Q: The target is a PAAR domain-containing protein: MSRPYITIGSPTTGGGKVITANRRFLINGKAIACVGDKATCPTHKTVATIIAGDNHMLVMGKAAAQHNSPLSCGCKCIADQSLTVGNN

The starting binder is a nanobody: QVQLQESGGGLVQAGGSLRLSCAGSGRTFRDYTLAWFRQAPGKEREFVSSITVGNGRTVYRDSVKGRFTIARDNAANAVYLQMNSLKPEDTAVYYCAAIDPYTYEFYWGQGTQVTVSS

Co-folded model of the target and the binder:
Amino acid sequence: MSRPYITIGSPTTGGGKVITANRRFLINGKAIACVGDKATCPTHKTVATIIAGDNHMLVMGKAAAQHNSPLSCGCKCIADQSLTVGNN
Amino acid sequence: QVQLQESGGGLVQAGGSLRLSCAGSGRTFRDYTLAWFRQAPGKEREFVSSITVGNGRTVYRDSVKGRFTIARDNAANAVYLQMNSLKPEDTAVYYCAAIDPYTYEFYWGQGTQVTVSS
Repeated sequence: MSRPYITIGSPTTGGGKVITANRRFLINGKAIACVGDKATCPTHKTVATIIAGDNHMLVMGKAAAQHNSPLSCGCKCIADQSLTVGNN
Repeated sequence: QVQLQESGGGLVQAGGSLRLSCAGSGRTFRDYTLAWFRQAPGKEREFVSSITVGNGRTVYRDSVKGRFTIARDNAANAVYLQMNSLKPEDTAVYYCAAIDPYTYEFYWGQGTQVTVSS
């Protein structure tokens, strides 16, 4: 039950992508996204905000976003990288 | 399973203030991200504000920043929404939500009506 982290460019269930992230912390060369970061949402025609993440993984005081992290528009982040952080 | 009940809605004139409350039962709010959403007639439910666990980082919809304040009180097992400088476009049913920290499932209250007259 590992849960991959979200990075800049990660897709969303609304057909969008994550467009901001913390450039000081990289996974596979891509900046990790956190609560407060933004994603586009074509389905809802808006820029949405990540509203929940891993409270045990803080990056500059912000929870790191994970696969299925909810967006303010109702869509969810999708992890697009194959590496996981933490395994059973 | 956490249960949520909103209160504090009502009729208020534009420019006025209202404080919404959401009481939790069944489980403590301490570990949940808590949020407020709203739904106007004929529109989809939209995000208003959220507050995370731990250090309590807050997120606001742009149209309410500076006017609305979310606060959690873990001892009272409650979350609040202070709404100032209310506008007619804030008229909606306001829903409290708790987001499971492990599954990210949403648990919803029944909603409380806020009506802002011009």

Where do they meet?

A: The site centres on target residues Thr49 to Asn55 and Gln66 to Ser72, with Arg3, Val35, Gly61 and Lys62 among the others involved. The nanobody uses mainly its CDR2 and CDR3 binding loops, plus framework residue Phe47. Numbering runs sequentially along each chain, without an antibody scheme. All structures here are computer models, and every effect on binding is predicted from them, not measured.

Q: What does the first round give, with aspartate in place of the binder's Phe106 in CDR3?

A: The predicted effect is negative. Phe106 rests against target Pro70, whereas the variant has no reliably modelled binding position. Aromatic rings pair well with proline, and a small charged group is probably a poor substitute.

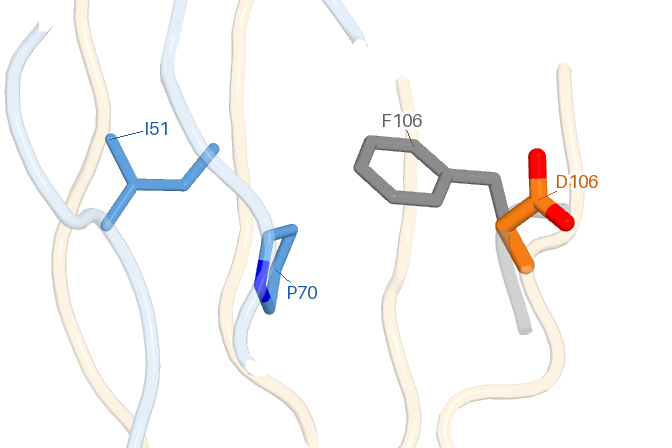
Aspartate (orange) in place of Phe106 (gray), overlaid on the earlier pose, with target Ile51 and Pro70 (blue). Throughout, dashed lines are the polar contacts of just the one model drawn; the description keeps to bonds found in a majority of the models.

Q: And phenylalanine in place of Ile99, also in CDR3?

A: That swap is predicted to be negative too. Ile99 sits against target Ile51 and Pro70, and with phenylalanine the docking becomes uncertain. The ring may be too bulky for this nonpolar patch.

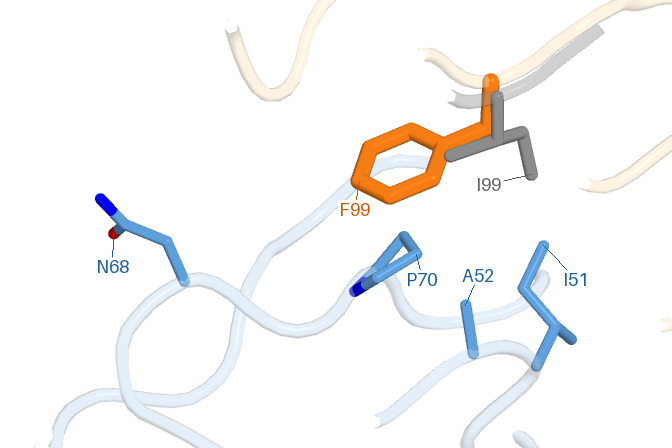
Phenylalanine in place of Ile99, with target Ile51, Ala52, Asn68 and Pro70.

Q: What about isoleucine in place of the binder's Ser50 in CDR2?

A: The prediction is negative. Serine only grazes target Ile51, and the variant cannot be placed with confidence. There may be too little room for a larger, branched side chain.

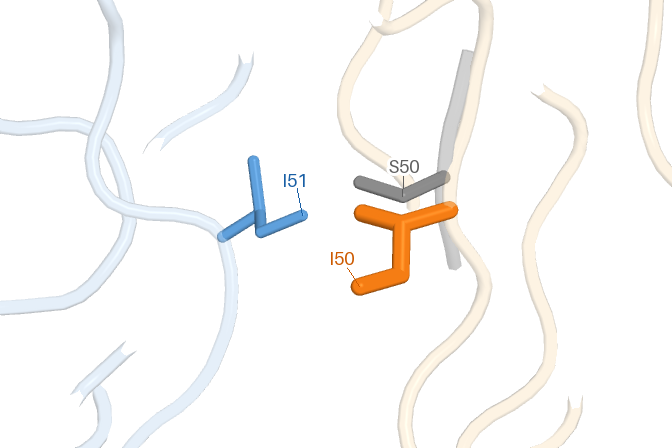
Isoleucine in place of Ser50, with target Ile51.

Q: How does serine in place of Phe106 fare?

A: It has a negative predicted effect. The ring that covered target Pro70 is gone, and no dependable complex emerges. Since serine is uncharged, losing the ring may explain the aspartate result as well.

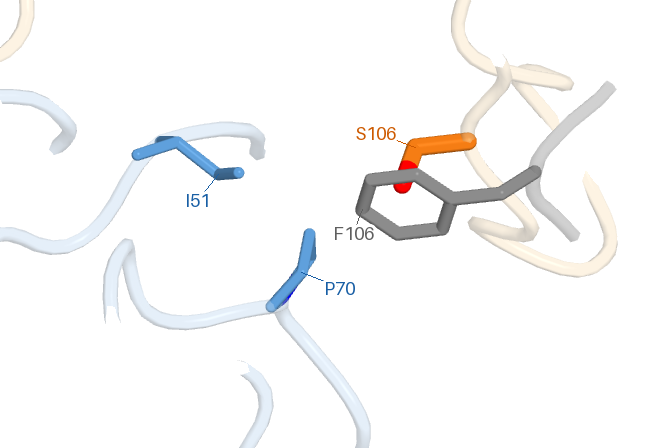
Serine in place of Phe106, with target Ile51 and Pro70.

Q: What happens with leucine in place of Tyr104 in CDR3?

A: The computed effect is negative. Tyr104 lies against target Arg3, Ala52, Gly53 and Asn68 to Pro70, and hydrogen-bonds to Gln66 and the Gly53 backbone. Leucine has neither ring nor hydroxyl, which plausibly explains why its complex is uncertain.

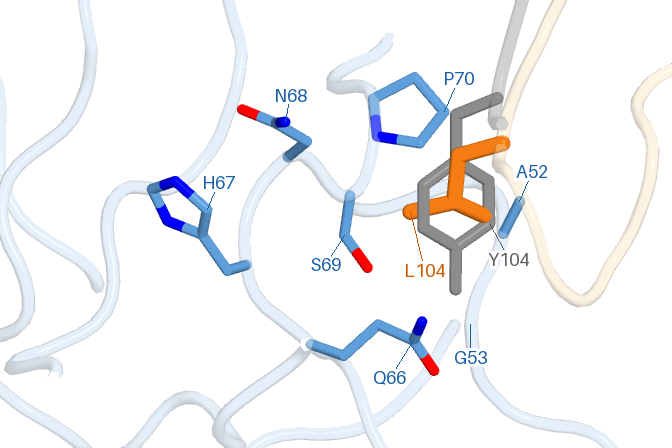
Leucine in place of Tyr104, with target Ala52, Gly53 and Gln66 to Pro70.

Q: And valine in place of Ile99?

A: The predicted effect is neutral, so the starting design remains the current lead. Valine, one carbon smaller, trades close contact with target Ile51 and Pro70 for light contact with Ala52 and Pro70. Its similar branching may make that tolerable here.

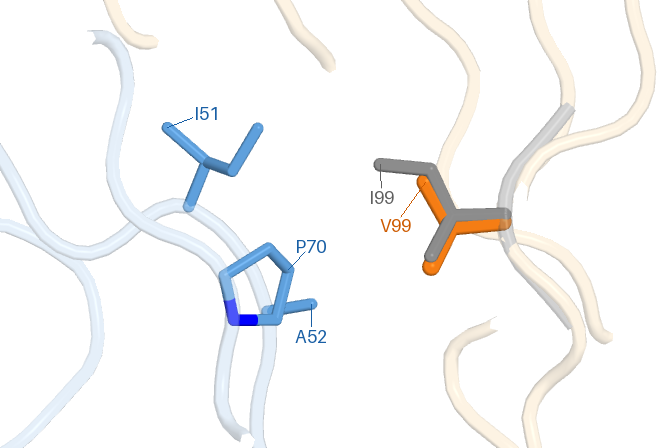
Valine in place of Ile99, with target Ile51, Ala52 and Pro70.

Q: What does valine in place of Tyr104 do?

A: This round is negative in the prediction, with no trustworthy placement. Valine probably cannot span the target surface from Ala52 to Pro70 as tyrosine does, and its side chain cannot hydrogen-bond to Gln66.

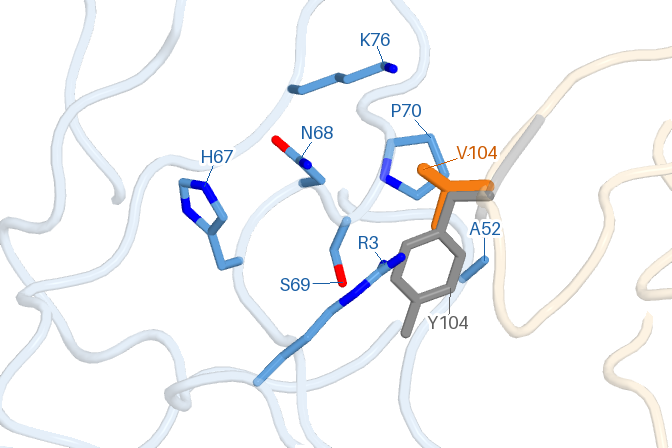
Valine in place of Tyr104, with target Arg3, Ala52, His67 to Pro70 and Lys76.

Q: How about asparagine in place of Pro101 in CDR3?

A: The predicted effect is positive, and this becomes the current lead. Proline brushes target Asn55, while asparagine also brushes Ala52 and Gly53. Such faint contacts hardly explain the gain, though a more flexible, polar residue might help the loop settle.

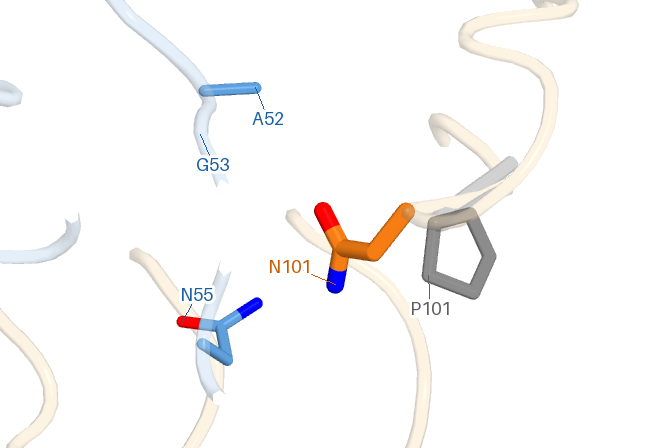
Asparagine in place of Pro101, with target Ala52, Gly53 and Asn55.

Q: Then valine in place of that new Asn101?

A: Here the prediction is negative. Asparagine's light contacts with target Ala52, Gly53 and Asn55 give way to an uncertain complex. A branched, nonpolar residue may suit this part of the loop poorly.

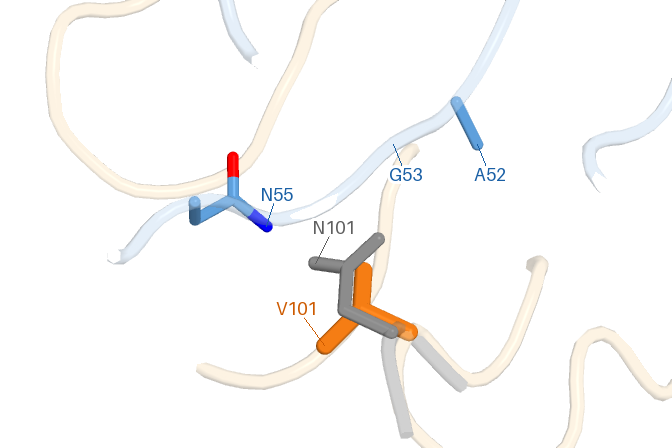
Valine in place of Asn101, with target Ala52, Gly53 and Asn55.

Q: What comes of aspartate in place of Thr103 in CDR3?

A: A positive effect is predicted, so Asp103 joins Asn101 in the current lead. Both threonine and aspartate only skim target Arg3. Attraction between opposite charges could contribute, although no salt bridge is modelled.

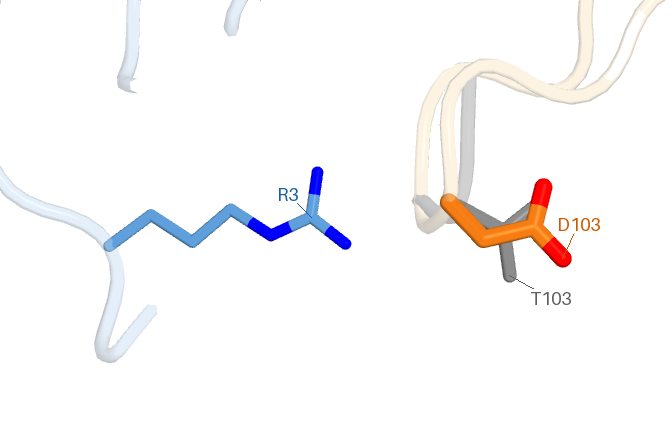
Aspartate in place of Thr103, with target Arg3.

Q: And valine in place of the binder's Thr52 in CDR2?

A: The predicted effect is strongly negative. Thr52 leans on target Val35, and the variant finds no convincing position. The two side chains are nearly the same shape, which suggests the hydroxyl matters, but the contacts do not show how.

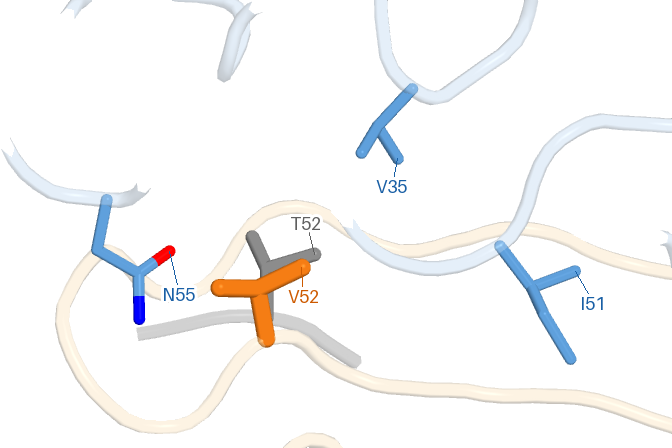
Valine in place of Thr52, with target Val35, Ile51 and Asn55.

Q: What does valine in place of Ile99 do now, alongside Asn101 and Asp103?

A: This time it is predicted to be negative. Close contact with target Ile51 gives way to glancing contact with Ala52 and Pro70. The binder's Phe106 picks up contact with Ile51, apparently without making up the loss. A swap's effect can depend on its neighbours.

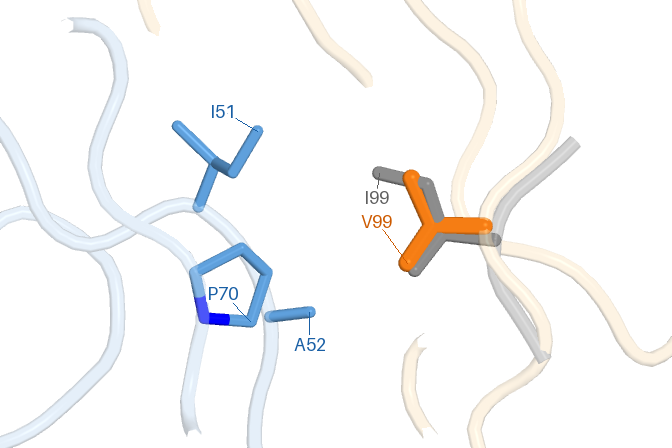
Valine in place of Ile99, with target Ile51, Ala52 and Pro70.

Q: And leucine in place of Ile99?

A: The prediction is sharply negative. Isoleucine nestles against target Ile51, while the leucine variant cannot be reliably docked. The two are the same size, so the position of the branch seems to matter.

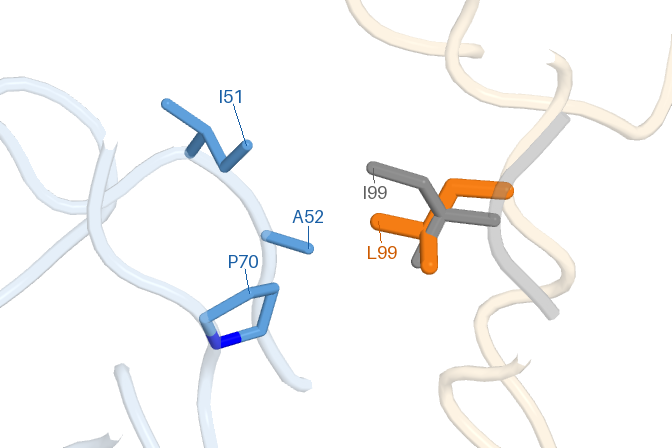
Leucine in place of Ile99, with target Ile51, Ala52 and Pro70.

Q: How does lysine in place of Asn101 turn out?

A: Its computed effect is negative. Lysine keeps a faint contact with target Asn55 but loses those with Ala52 and Gly53. A long, charged side chain may fit here less well than a compact one.

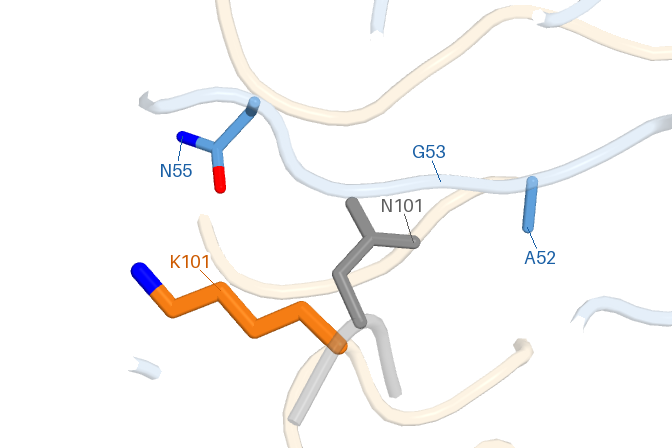
Lysine in place of Asn101, with target Ala52, Gly53 and Asn55.

Q: What about leucine in place of Thr33, in the binder's CDR1 loop?

A: A large negative effect is predicted. Thr33 sits against target Ala52, and with leucine the binding position is unresolved. The larger side chain probably crowds a close approach.

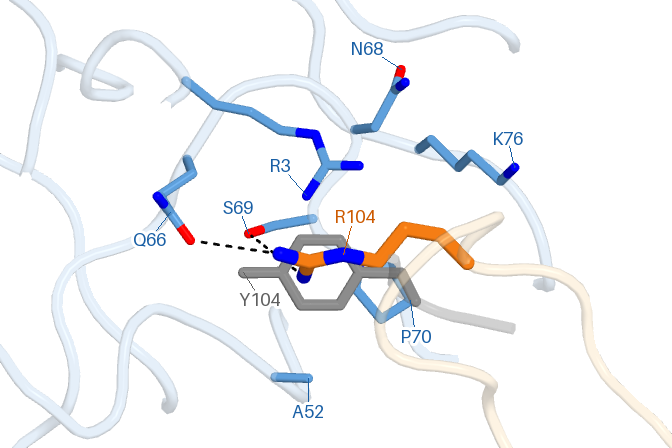
Arginine in place of Tyr104, with target Arg3, Ala52, Gln66, Asn68 to Pro70 and Lys76.

Q: That concerns the sixteenth round. What about the one just before it, with arginine in place of Tyr104 on the same current lead?

A: It is strongly negative in the prediction. Tyrosine covers target Ala52, Gly53 and Asn68 to Pro70 and hydrogen-bonds to Gln66, whereas arginine yields no credible complex. A flexible, charged chain probably cannot reproduce the ring's fit.

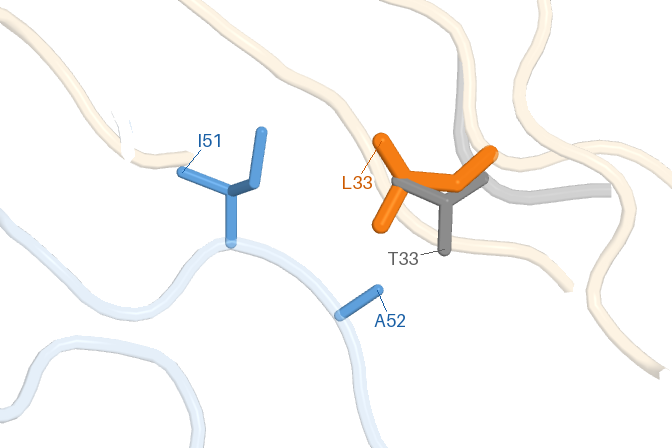
Leucine in place of Thr33, with target Ile51 and Ala52.

Q: And proline in place of Asn101, restoring the original residue?

A: The predicted effect is neutral, and the current lead keeps Asn101. Proline grazes only target Asn55, giving up light contact with Ala52 and Gly53. Asparagine's earlier advantage is therefore not evident with Asp103 present.

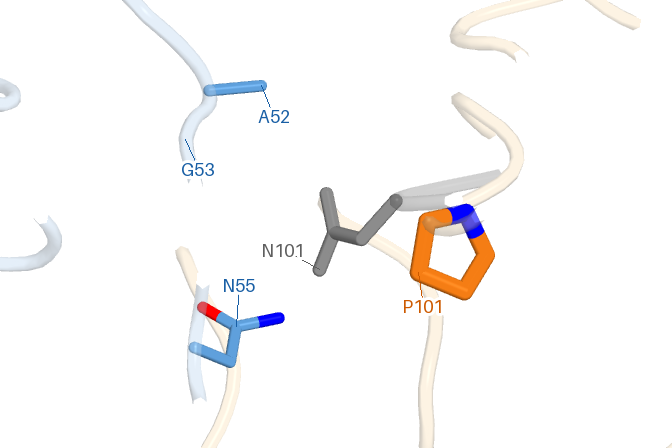
Proline in place of Asn101, with target Ala52, Gly53 and Asn55.

Q: What does glutamate in place of Tyr104 give?

A: The computed effect is heavily negative. Tyrosine's broad contact around target Gly53 and Pro70 and its bond to Gln66 give way to an uncertain placement. Glutamate can accept hydrogen bonds, but it lacks the ring, and burying its charge is likely to be costly.

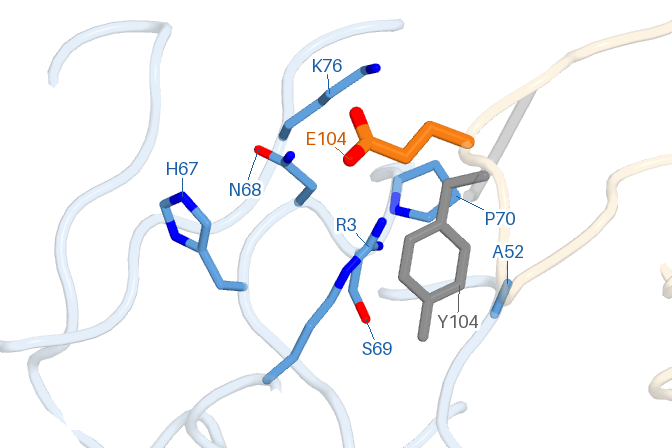
Glutamate in place of Tyr104, overlaid on the earlier pose, with target Arg3, Ala52, His67 to Pro70 and Lys76.

Q: How about phenylalanine in place of Arg57 in CDR2?

A: The predicted effect is strongly positive, making this the current lead. Arginine lies against target Lys62, pairing two positive charges. Phenylalanine keeps that contact and adds target Val35, while the binder's Asn101 gains a hydrogen bond to target Asn55. Relief of repulsion and added nonpolar contact probably both help.

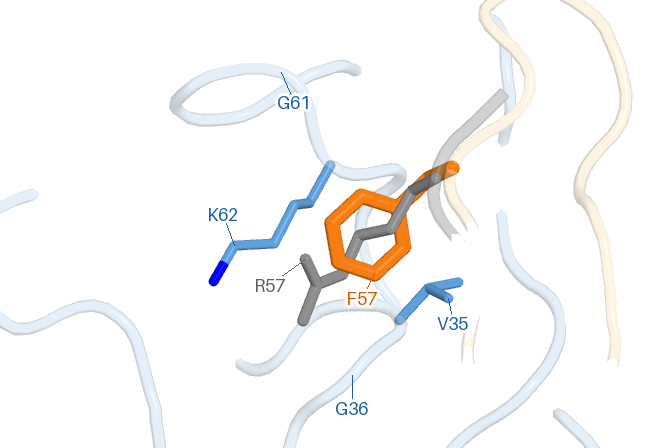
Phenylalanine in place of Arg57, with target Val35, Gly36, Gly61 and Lys62.

Q: Which design is best overall?

A: It carries Phe57, Asn101 and Asp103: QVQLQESGGGLVQAGGSLRLSCAGSGRTFRDYTLAWFRQAPGKEREFVSSITVGNGFTVYRDSVKGRFTIARDNAANAVYLQMNSLKPEDTAVYYCAAIDNYDYEFYWGQGTQVTVSS

Its predicted binding is far better than that of the starting design, and its interface is modelled with confidence.

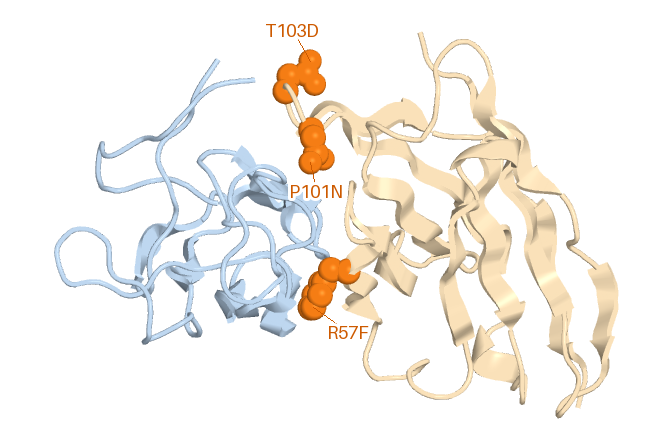
The final complex, with the target pale blue, the binder pale orange and the changed side chains as orange spheres.

Q: So what does this target want from a binder?

A: The predictions favor tyrosine at binder position 104, lying across the target's Ala52, Gly53 and Asn68 to Pro70 and hydrogen-bonding to Gln66 and the Gly53 backbone. Beside it, they favor isoleucine at 99 against target Ile51 and Pro70, and phenylalanine at 106 against Pro70. At binder position 57, an uncharged aromatic ring suits target Val35 and Lys62.

Aspartate at 103 is favored near target Arg3. Asparagine at 101 hydrogen-bonds to target Asn55 and the Gly53 backbone in the final model, though proline does about as well in the round before Phe57 arrives.

The predictions argue against aliphatic or charged replacements for the binder's Tyr104, small polar residues at 106, a reshaped side chain at 99, valine or lysine at 101, and a positive charge facing target Lys62. They also favor keeping the binder's Thr33, Ser50 and Thr52 small and polar, even though each faces a nonpolar target residue.